The target is a DUF3052 family protein from an Acidimicrobiia bacterium.

Target sequence: MVGYSPRPVPCQEPTRNRIGSRSGWRSIGRAYRAAWAPFDGYGDSMDLTRRLGIRPGGRFAFSDPPVRFRDDLGPLPESAVELSLGDDDLSCIVLFVKTRSDLSTALGPAVRVLAADGALWIAWPKQLSGYATDVSAEVVQAAGLKHGLLDTRRLSLNDGWTATRFIVRLDDREAWSKRSFDE

Starting minibinder sequence: MSTKEELKKFLSELEYLFENEIERAKIRKVFDKYAEAFFKFVKENGLEKSPDAKIFFEIMYDVLENKDRGYGYEMIKSQLEFLISLLKSILK

Folding the sequences together gives this model.
């Protein structure tokens, strides 16, 4: 984490005075990095829609979400629409799974409707949630890789759930798009 | 050297790491070296709202801020492969 600084944000190029070298990321001050908040979303860790990558005009779906999950989302981007796994060409999918059996059942259908430039999140309960689960980060990774996807990010969605983001491999995107048209 | 030429070097260094030396610390060093050039290129080319640039920044930020601790080798490899594809898109 960038070190906390109560200091005022400088005009343009924030500075960190603790960096021994004047090169690289650590020479860029906390306030300058915070000025990118509309760009990166990290200054607003409570905006789950941005962290999940739900975009303006995005077609997104949740499978089996916890009852209060949508309370945590924050405002939707302009023209973003929540759909279901019965719809195709989805740009963001979040699968909530509690068991390996749930995961093995849910993943194939979700992959079939994922857009070539879309993100598929597989979410599972945290160890400290009190929920018994046989799903782990390693199980989730293996499943996504088996379906030809790449795992690119892990997030804590809330106190009870962790998720890993999967995307379509670069080399597969053209063929992937043609799958959608054949439906 | 222009920021575009600097980002092409960034890409080449990430490609080298992907092919030869997939290590969290080395990836972070490369990000540390090129973070300023990335920001400048994005600003100069009006890419602040580009989905690819935003996602690239998200991953780079996580690595630079050590928020990727606990990622295993296979996830670091997947992440690096994705970053390479994003940077190619950004450079188009």
């Amino acid at each position: 984490m960038v070190g906390y600084s109560p200091r005022p944000v400088p005009c343009q190029e924030p500075t960190r005075n603790r960096i021994g070298s004047r090169s690289g990321w650590r020479s860029i001050g906390r306030a300058y990095r915070a000025a990118w908040a509309p760009f990166d979303g990290y200054g607003d860790s409570m905006d789950l829609t941005r962290r999940l990558g739900i975009r303006p005009g995005g077609r997104f779906a949740f499978s089996d979400p916890p009852v209060r999950f949508r309370d945590d989302l924050g405002p939707l981007p302009e023209s973003a629409v929540e759909l279901s796994l019965g719809d195709d060409d989805l740009s963001c999918i979040v699968l909530f799974v509690k068991t390996r059996s749930d995961l093995s059942t849910a993943l194939g259908p979700a992959v079939r409707v994922l857009a070539a430039d879309g993100a598929l999140w597989i979410a599972w309960p945290k160890q400290l949630s009190g929920y018994a689960t046989d799903v782990s980060a390693e199980v989730v990774q293996a499943a996504g890789l088996k379906h030809g996807l790449l795992d690119t990010r892990r997030l804590s969605l809330n106190d009870g759930w962790t998720a890993t983001r999967f995307i379509v491999r670069l080399d597969d995107r053209e063929a992937w798009s043609k799958r959608s048209f054949d439906e | 050297m222009s920021t575009k030429e600097e980002l092409k070097k960034f890409l080449s260094e990430l490609e080298y790491l992907f092919e030869n030396e997939i290590e969290r610390a080395k990836i972070r060093k490369v990000f540390d070296k090129y973070a300023e050039a990335f920001f400048k290129f994005v600003k100069e080319n009006g890419l602040e709202k580009s989905p690819d640039a935003k996602i690239f920044f998200e991953i780079m930020y996580d690595v630079l801020e050590n928020k990727d601790r606990g990622y295993g080798y296979e996830m670091i490899k997947s992440q690096l492969e994705f970053l390479i594809s994003l940077l190619k898109s950004i450079l188009k």

Every structure here, and every gain, loss or lack of change in binding, is computed rather than measured.

Problem: After mutations V42Y in helix 2 and Q79E in helix 4, is the binder predicted to bind more or less avidly?

Solution: Far less avidly, with no reliable placement on the target. V42 rests against target W36, while Q79 hydrogen-bonds to the backbone of target T152. Added bulk or added charge could be responsible.

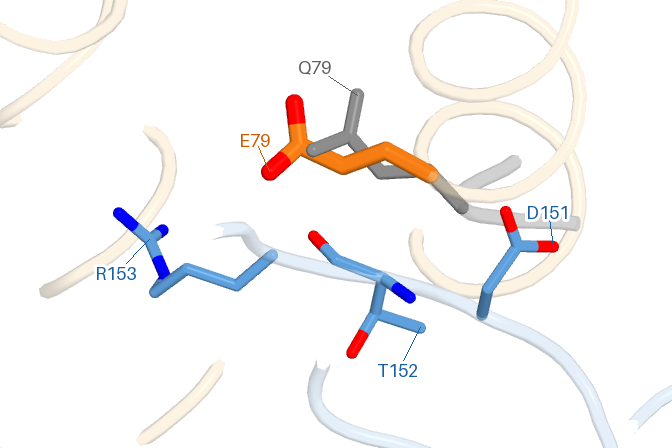
Q79E near target D151, T152 and R153, with the old side chain gray, the new one orange and target residues blue. Here and below, any dashes link polar atoms that lie close in one sampled model; only those that persist from model to model count as bonds in the text.

Problem: If D62K went into helix 3, would the modelled complex be more or less stable?

Solution: Much less stable, and its arrangement becomes uncertain. D62 forms a salt bridge with target R153 and a hydrogen bond with target Y42. Lysine probably turns attraction to the arginine into repulsion.

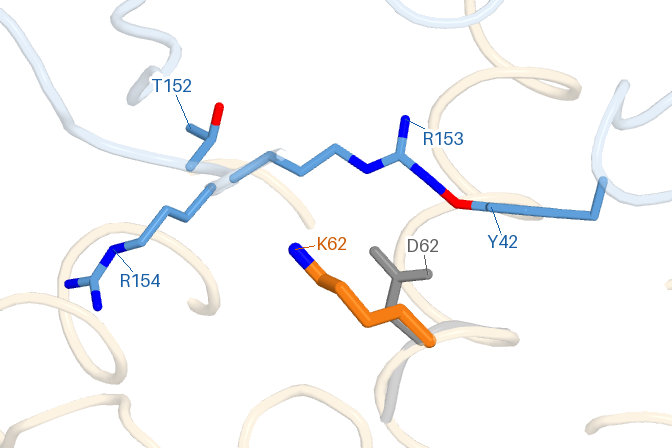
D62K near target Y42, R153 and R154.

Problem: Does E65V, in helix 3, weaken or strengthen the predicted grip?

Solution: It weakens it greatly, leaving no convincing pose. E65 hydrogen-bonds to target W25. Valine cannot do that, and its branched side chain may also suit the helix poorly.

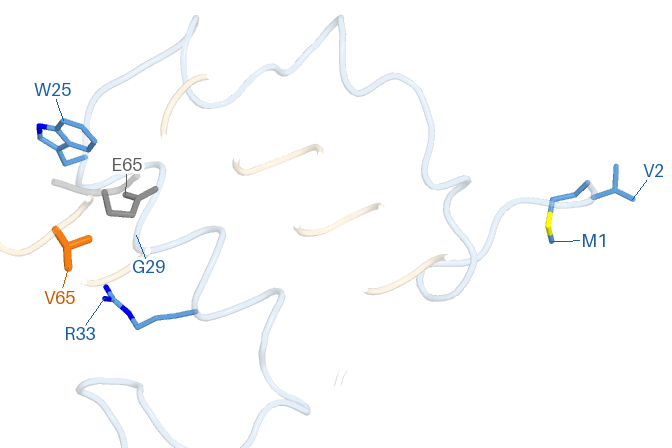
E65V near target W25, G29 and R33.

Problem: Is predicted binding worse or better with K54V in helix 3?

Solution: Neither. K54 packs against target F39, whereas the shorter valine only grazes target Y42. The binder shifts and its D32 leaves target G24 and W25, apparently at little net cost. The parent sequence, meaning the best design so far, remains the starting one.

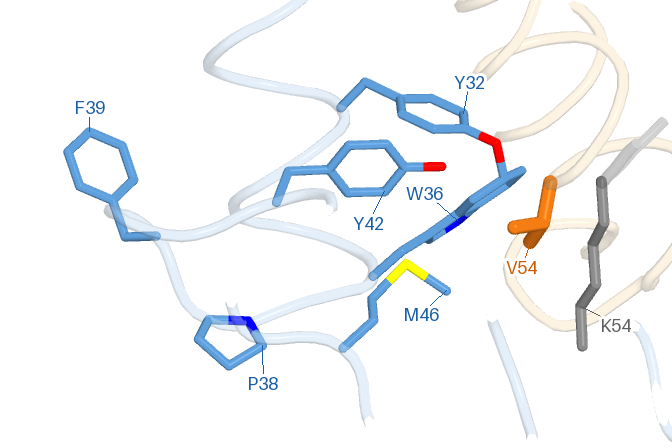
K54V near target W36, F39 and Y42.

Problem: How does a candidate with Q79Y and S85V, both in helix 4, stack up against the parent sequence?

Solution: Far behind in predicted binding, without a dependable pose. Q79 loses the amide suited to the backbone of target T152, and the small S85, which lies against target L170, grows bulkier. Either could be the cause.

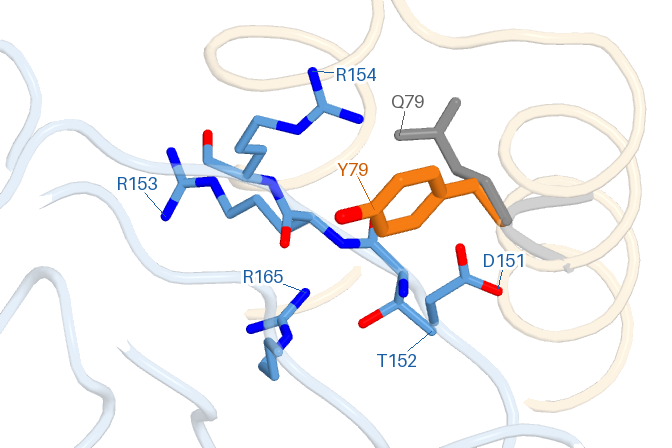
Q79Y near target D151, T152 and R153.

Problem: What do E65Q in helix 3 and E74Q in helix 4 do to predicted binding?

Solution: They strengthen it, and both enter the parent sequence. E74 only brushes target Q141 and D151, but Q74 packs against target Q141 and L145 as the binder repositions. Removing a negative charge near D151 may help, though the pair shares the credit. Q65 has no lasting target contact, so the hydrogen bond from position 65 to target W25 is evidently dispensable here.

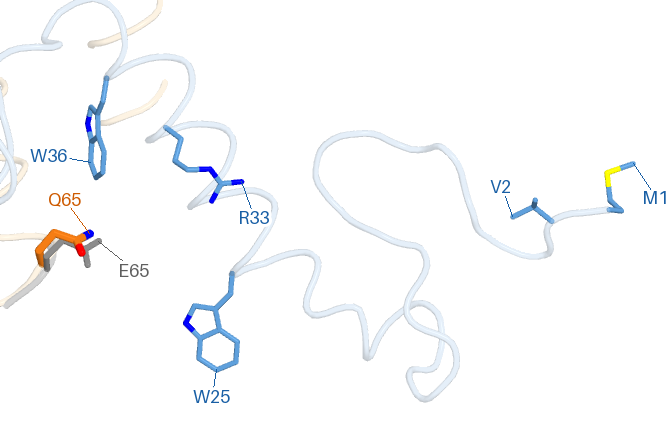
E65Q near target W25, R33 and W36.

Problem: After D62W in helix 3, is the binder expected to bind more or less avidly?

Solution: Far less avidly, and no trustworthy pose emerges. Tryptophan is bulky and cannot replace the salt bridge to target R153. Like lysine, it removes the acid, which suggests that the negative charge matters.

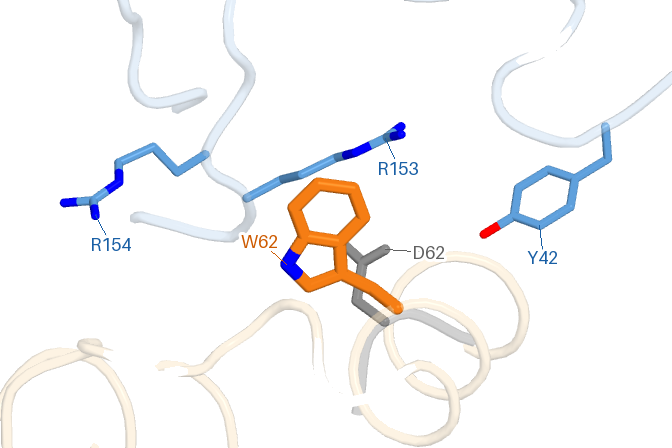
D62W near target Y42, R153 and R154.

Problem: If I55V and E58N went into helix 3, would the modelled complex be more or less stable?

Solution: Much less stable. E58 forms salt bridges with target R153 and R165, while the shorter, neutral asparagine keeps only the packing against target Y42. V55 also loses isoleucine's faint touch on R165. The lost charge is a plausible cause, but is not tested alone.

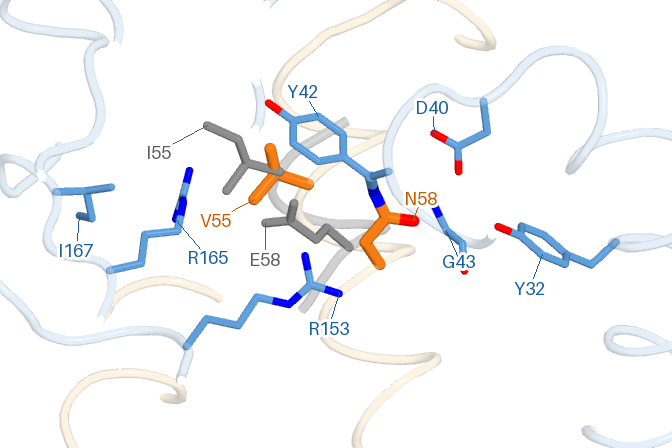
E58N and I55V near target Y42, R153, R165 and I167.

Problem: Does K54R, in helix 3, weaken or strengthen the predicted grip?

Solution: It strengthens it and is carried forward. Arginine keeps lysine's packing on target F39 and adds a salt bridge to target D40, perhaps through its longer reach. Binder Y61 and L64 also regain contact with target W25.

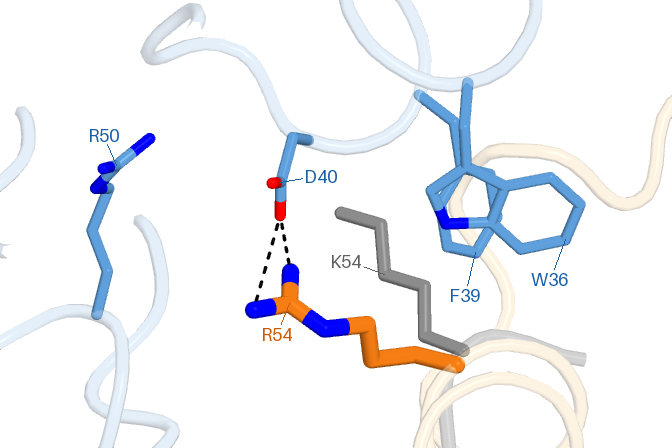
K54R near target W36, F39 and D40.

Problem: Is predicted binding worse or better with Y61F in helix 3?

Solution: Worse. Y61 lies against target W25, but phenylalanine meets target I28 instead. The binder moves, and its D52 loses a salt bridge to target R173. The hydroxyl may help set the ring's position, although it has no evident hydrogen bond to the target.

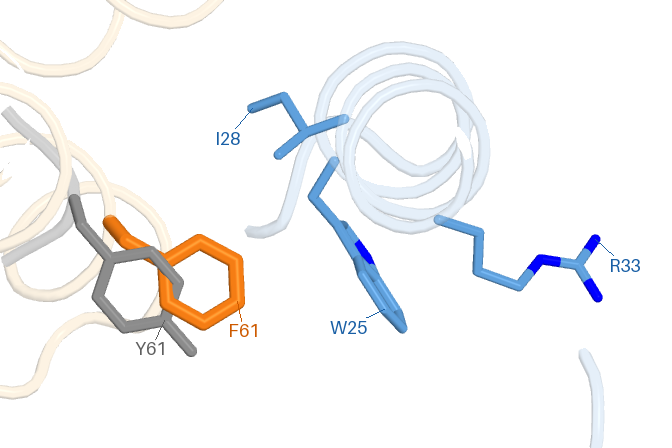
Y61F near target W25, I28 and R33.

Problem: How does a candidate with A53E in helix 3 and Q79L in helix 4 compare with the parent sequence?

Solution: It falls far behind in predicted binding, with no settled placement. A53 just reaches target W36 and F39, an unpromising setting for a charge. Leucine's side chain cannot hydrogen-bond to target T152 as Q79 does. The two effects cannot be separated.

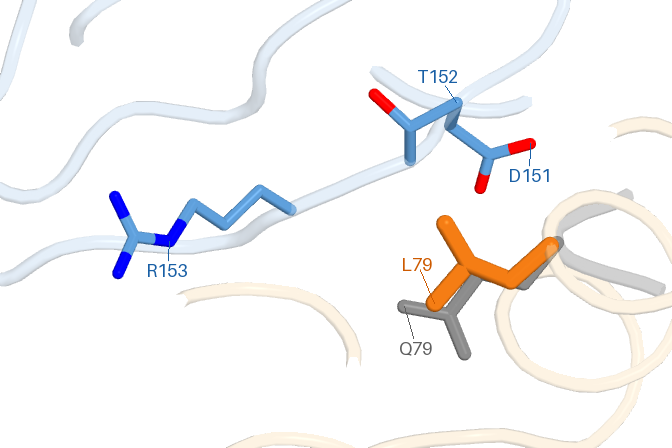
Q79L near target D151, T152 and R153.

Problem: What does Q74E, in helix 4, do to predicted binding?

Solution: It weakens it sharply. Glutamate makes a backbone hydrogen bond with target Q141 but gives up the packing on Q141 and L145, and binder I59 and M75 slip off target T152. This reversal isolates position 74, suggesting that the neutral amide contributes to the earlier paired gain.

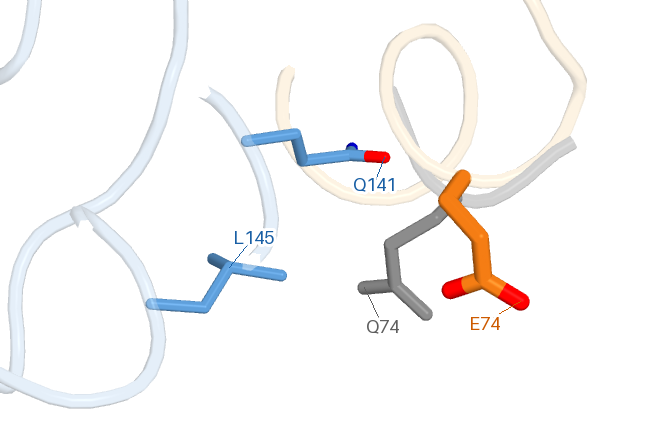
Q74E near target Q141 and L145.

Problem: After Y71W in the loop before helix 4 and Q79D within that helix, is the binder expected to bind more or less avidly?

Solution: Far less avidly, with its position unresolved. Y71 and Q79 hydrogen-bond to the backbone of target R154 and T152, respectively. A larger ring and a shorter, charged side chain could each spoil this fit along the strand.

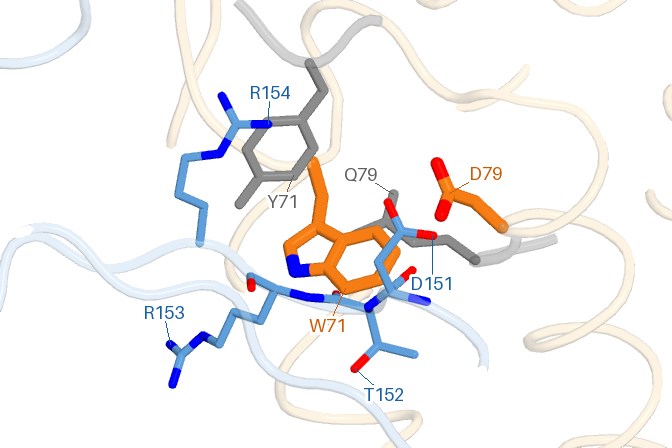
Y71W and Q79D near target D151, T152, R153 and R154.

Problem: If P51V went into helix 3, would the modelled complex be more or less stable?

Solution: More stable, so the mutation joins the parent sequence. Both residues pack against target R55, and the contacts do not explain the gain. The binder does shift, possibly because replacing proline frees its backbone.

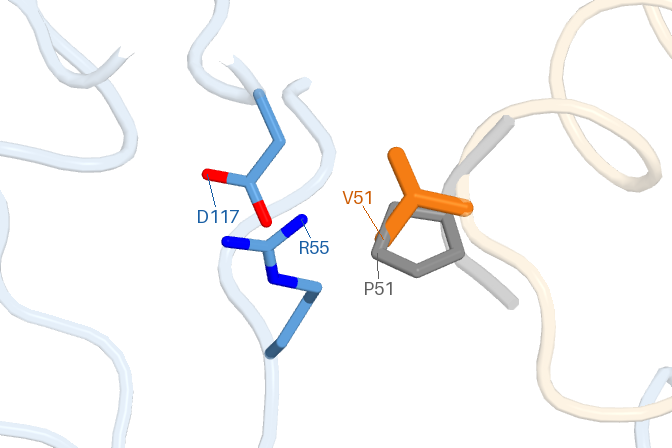
P51V near target R55 and D117.

Problem: Do I55N and E58N, in helix 3, weaken or strengthen the predicted grip?

Solution: They weaken it greatly. I55 packs on target R165 and I167, and N55 trades this for a hydrogen bond to R165. N58 loses the salt bridge to R165 and merely skims target D40, G41 and R153. One hydrogen bond seems poor compensation for both losses.

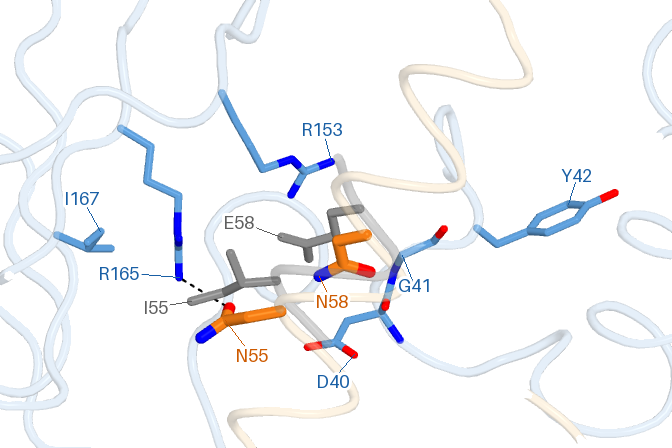
E58N and I55N near target Y42, R153, R165 and I167.

Problem: Is predicted binding worse or better with F57W in helix 3?

Solution: It is about the same, and F57 stays. Phenylalanine touches target Y32, W36 and Y42, while tryptophan touches W36 and F39. This aromatic patch seems to accommodate either ring.

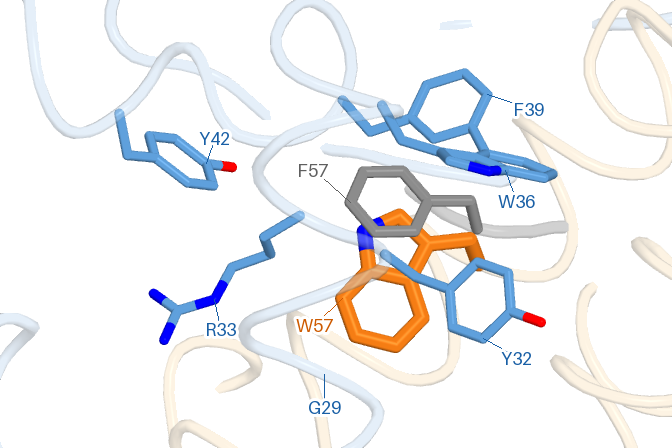
F57W near target Y32, W36, F39 and Y42.

Problem: How does a candidate with V42A in helix 2 stack up against the parent sequence?

Solution: Roughly level in predicted binding, and V42 stays. Alanine scarcely reaches target W36, where valine packs, and binder F57 and E58 leave target Y42 as the pose adjusts. These contacts appear to add little on balance.

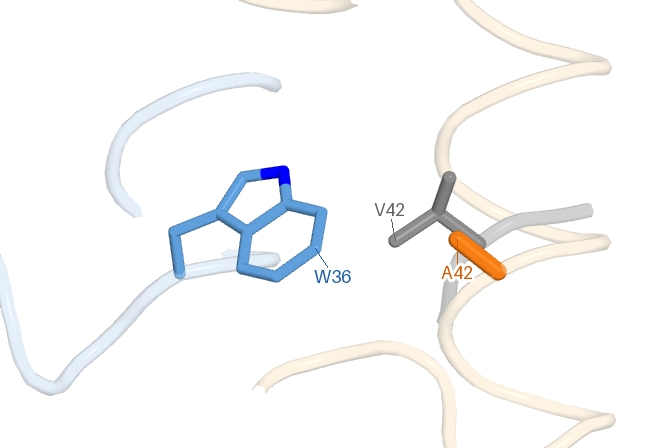
V42A near target W36.

The best design carries P51V, K54R, E65Q and E74Q, and is predicted to bind far better than the start, with a confidently modelled interface.

Final sequence: MSTKEELKKFLSELEYLFENEIERAKIRKVFDKYAEAFFKFVKENGLEKSVDARIFFEIMYDVLQNKDRGYGYQMIKSQLEFLISLLKSILK

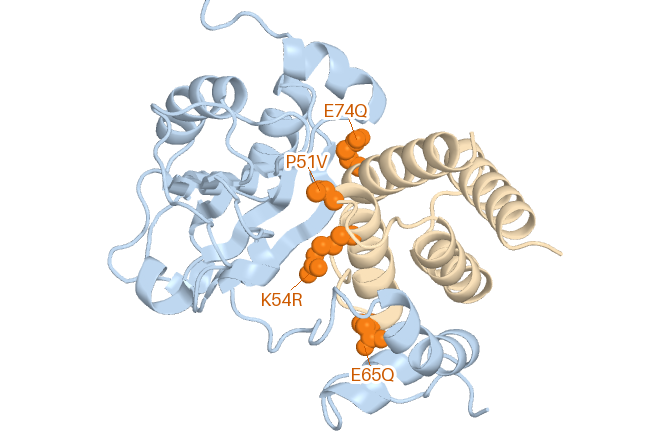
The final complex, with the target pale blue, the binder pale orange and side chains that differ from the start as orange spheres.

For this target, the predictions favor acids at binder positions 58 and 62, facing target R165 and R153. Losing the acid at 62 is very costly, as is losing it at 58 in paired mutations. They also favor keeping binder Y71 and Q79, which hydrogen-bond to the target's strand backbone, though neither is changed alone. Position 74 prefers neutral glutamine to glutamate beside target Q141 and L145.

Nonpolar packing supplies much of the rest: binder F39 and F57 meet the aromatic patch around target Y32 and W36, and binder I55 and F82 meet target I167. Position 57 accepts either large ring, and 42 tolerates alanine. The predictions prefer valine to proline at 51, tyrosine to phenylalanine at 61, and arginine at 54, although its salt bridge to target D40 does not persist in the final model. They argue against lysine or tryptophan at 62, valine at 65 and glutamate at 74.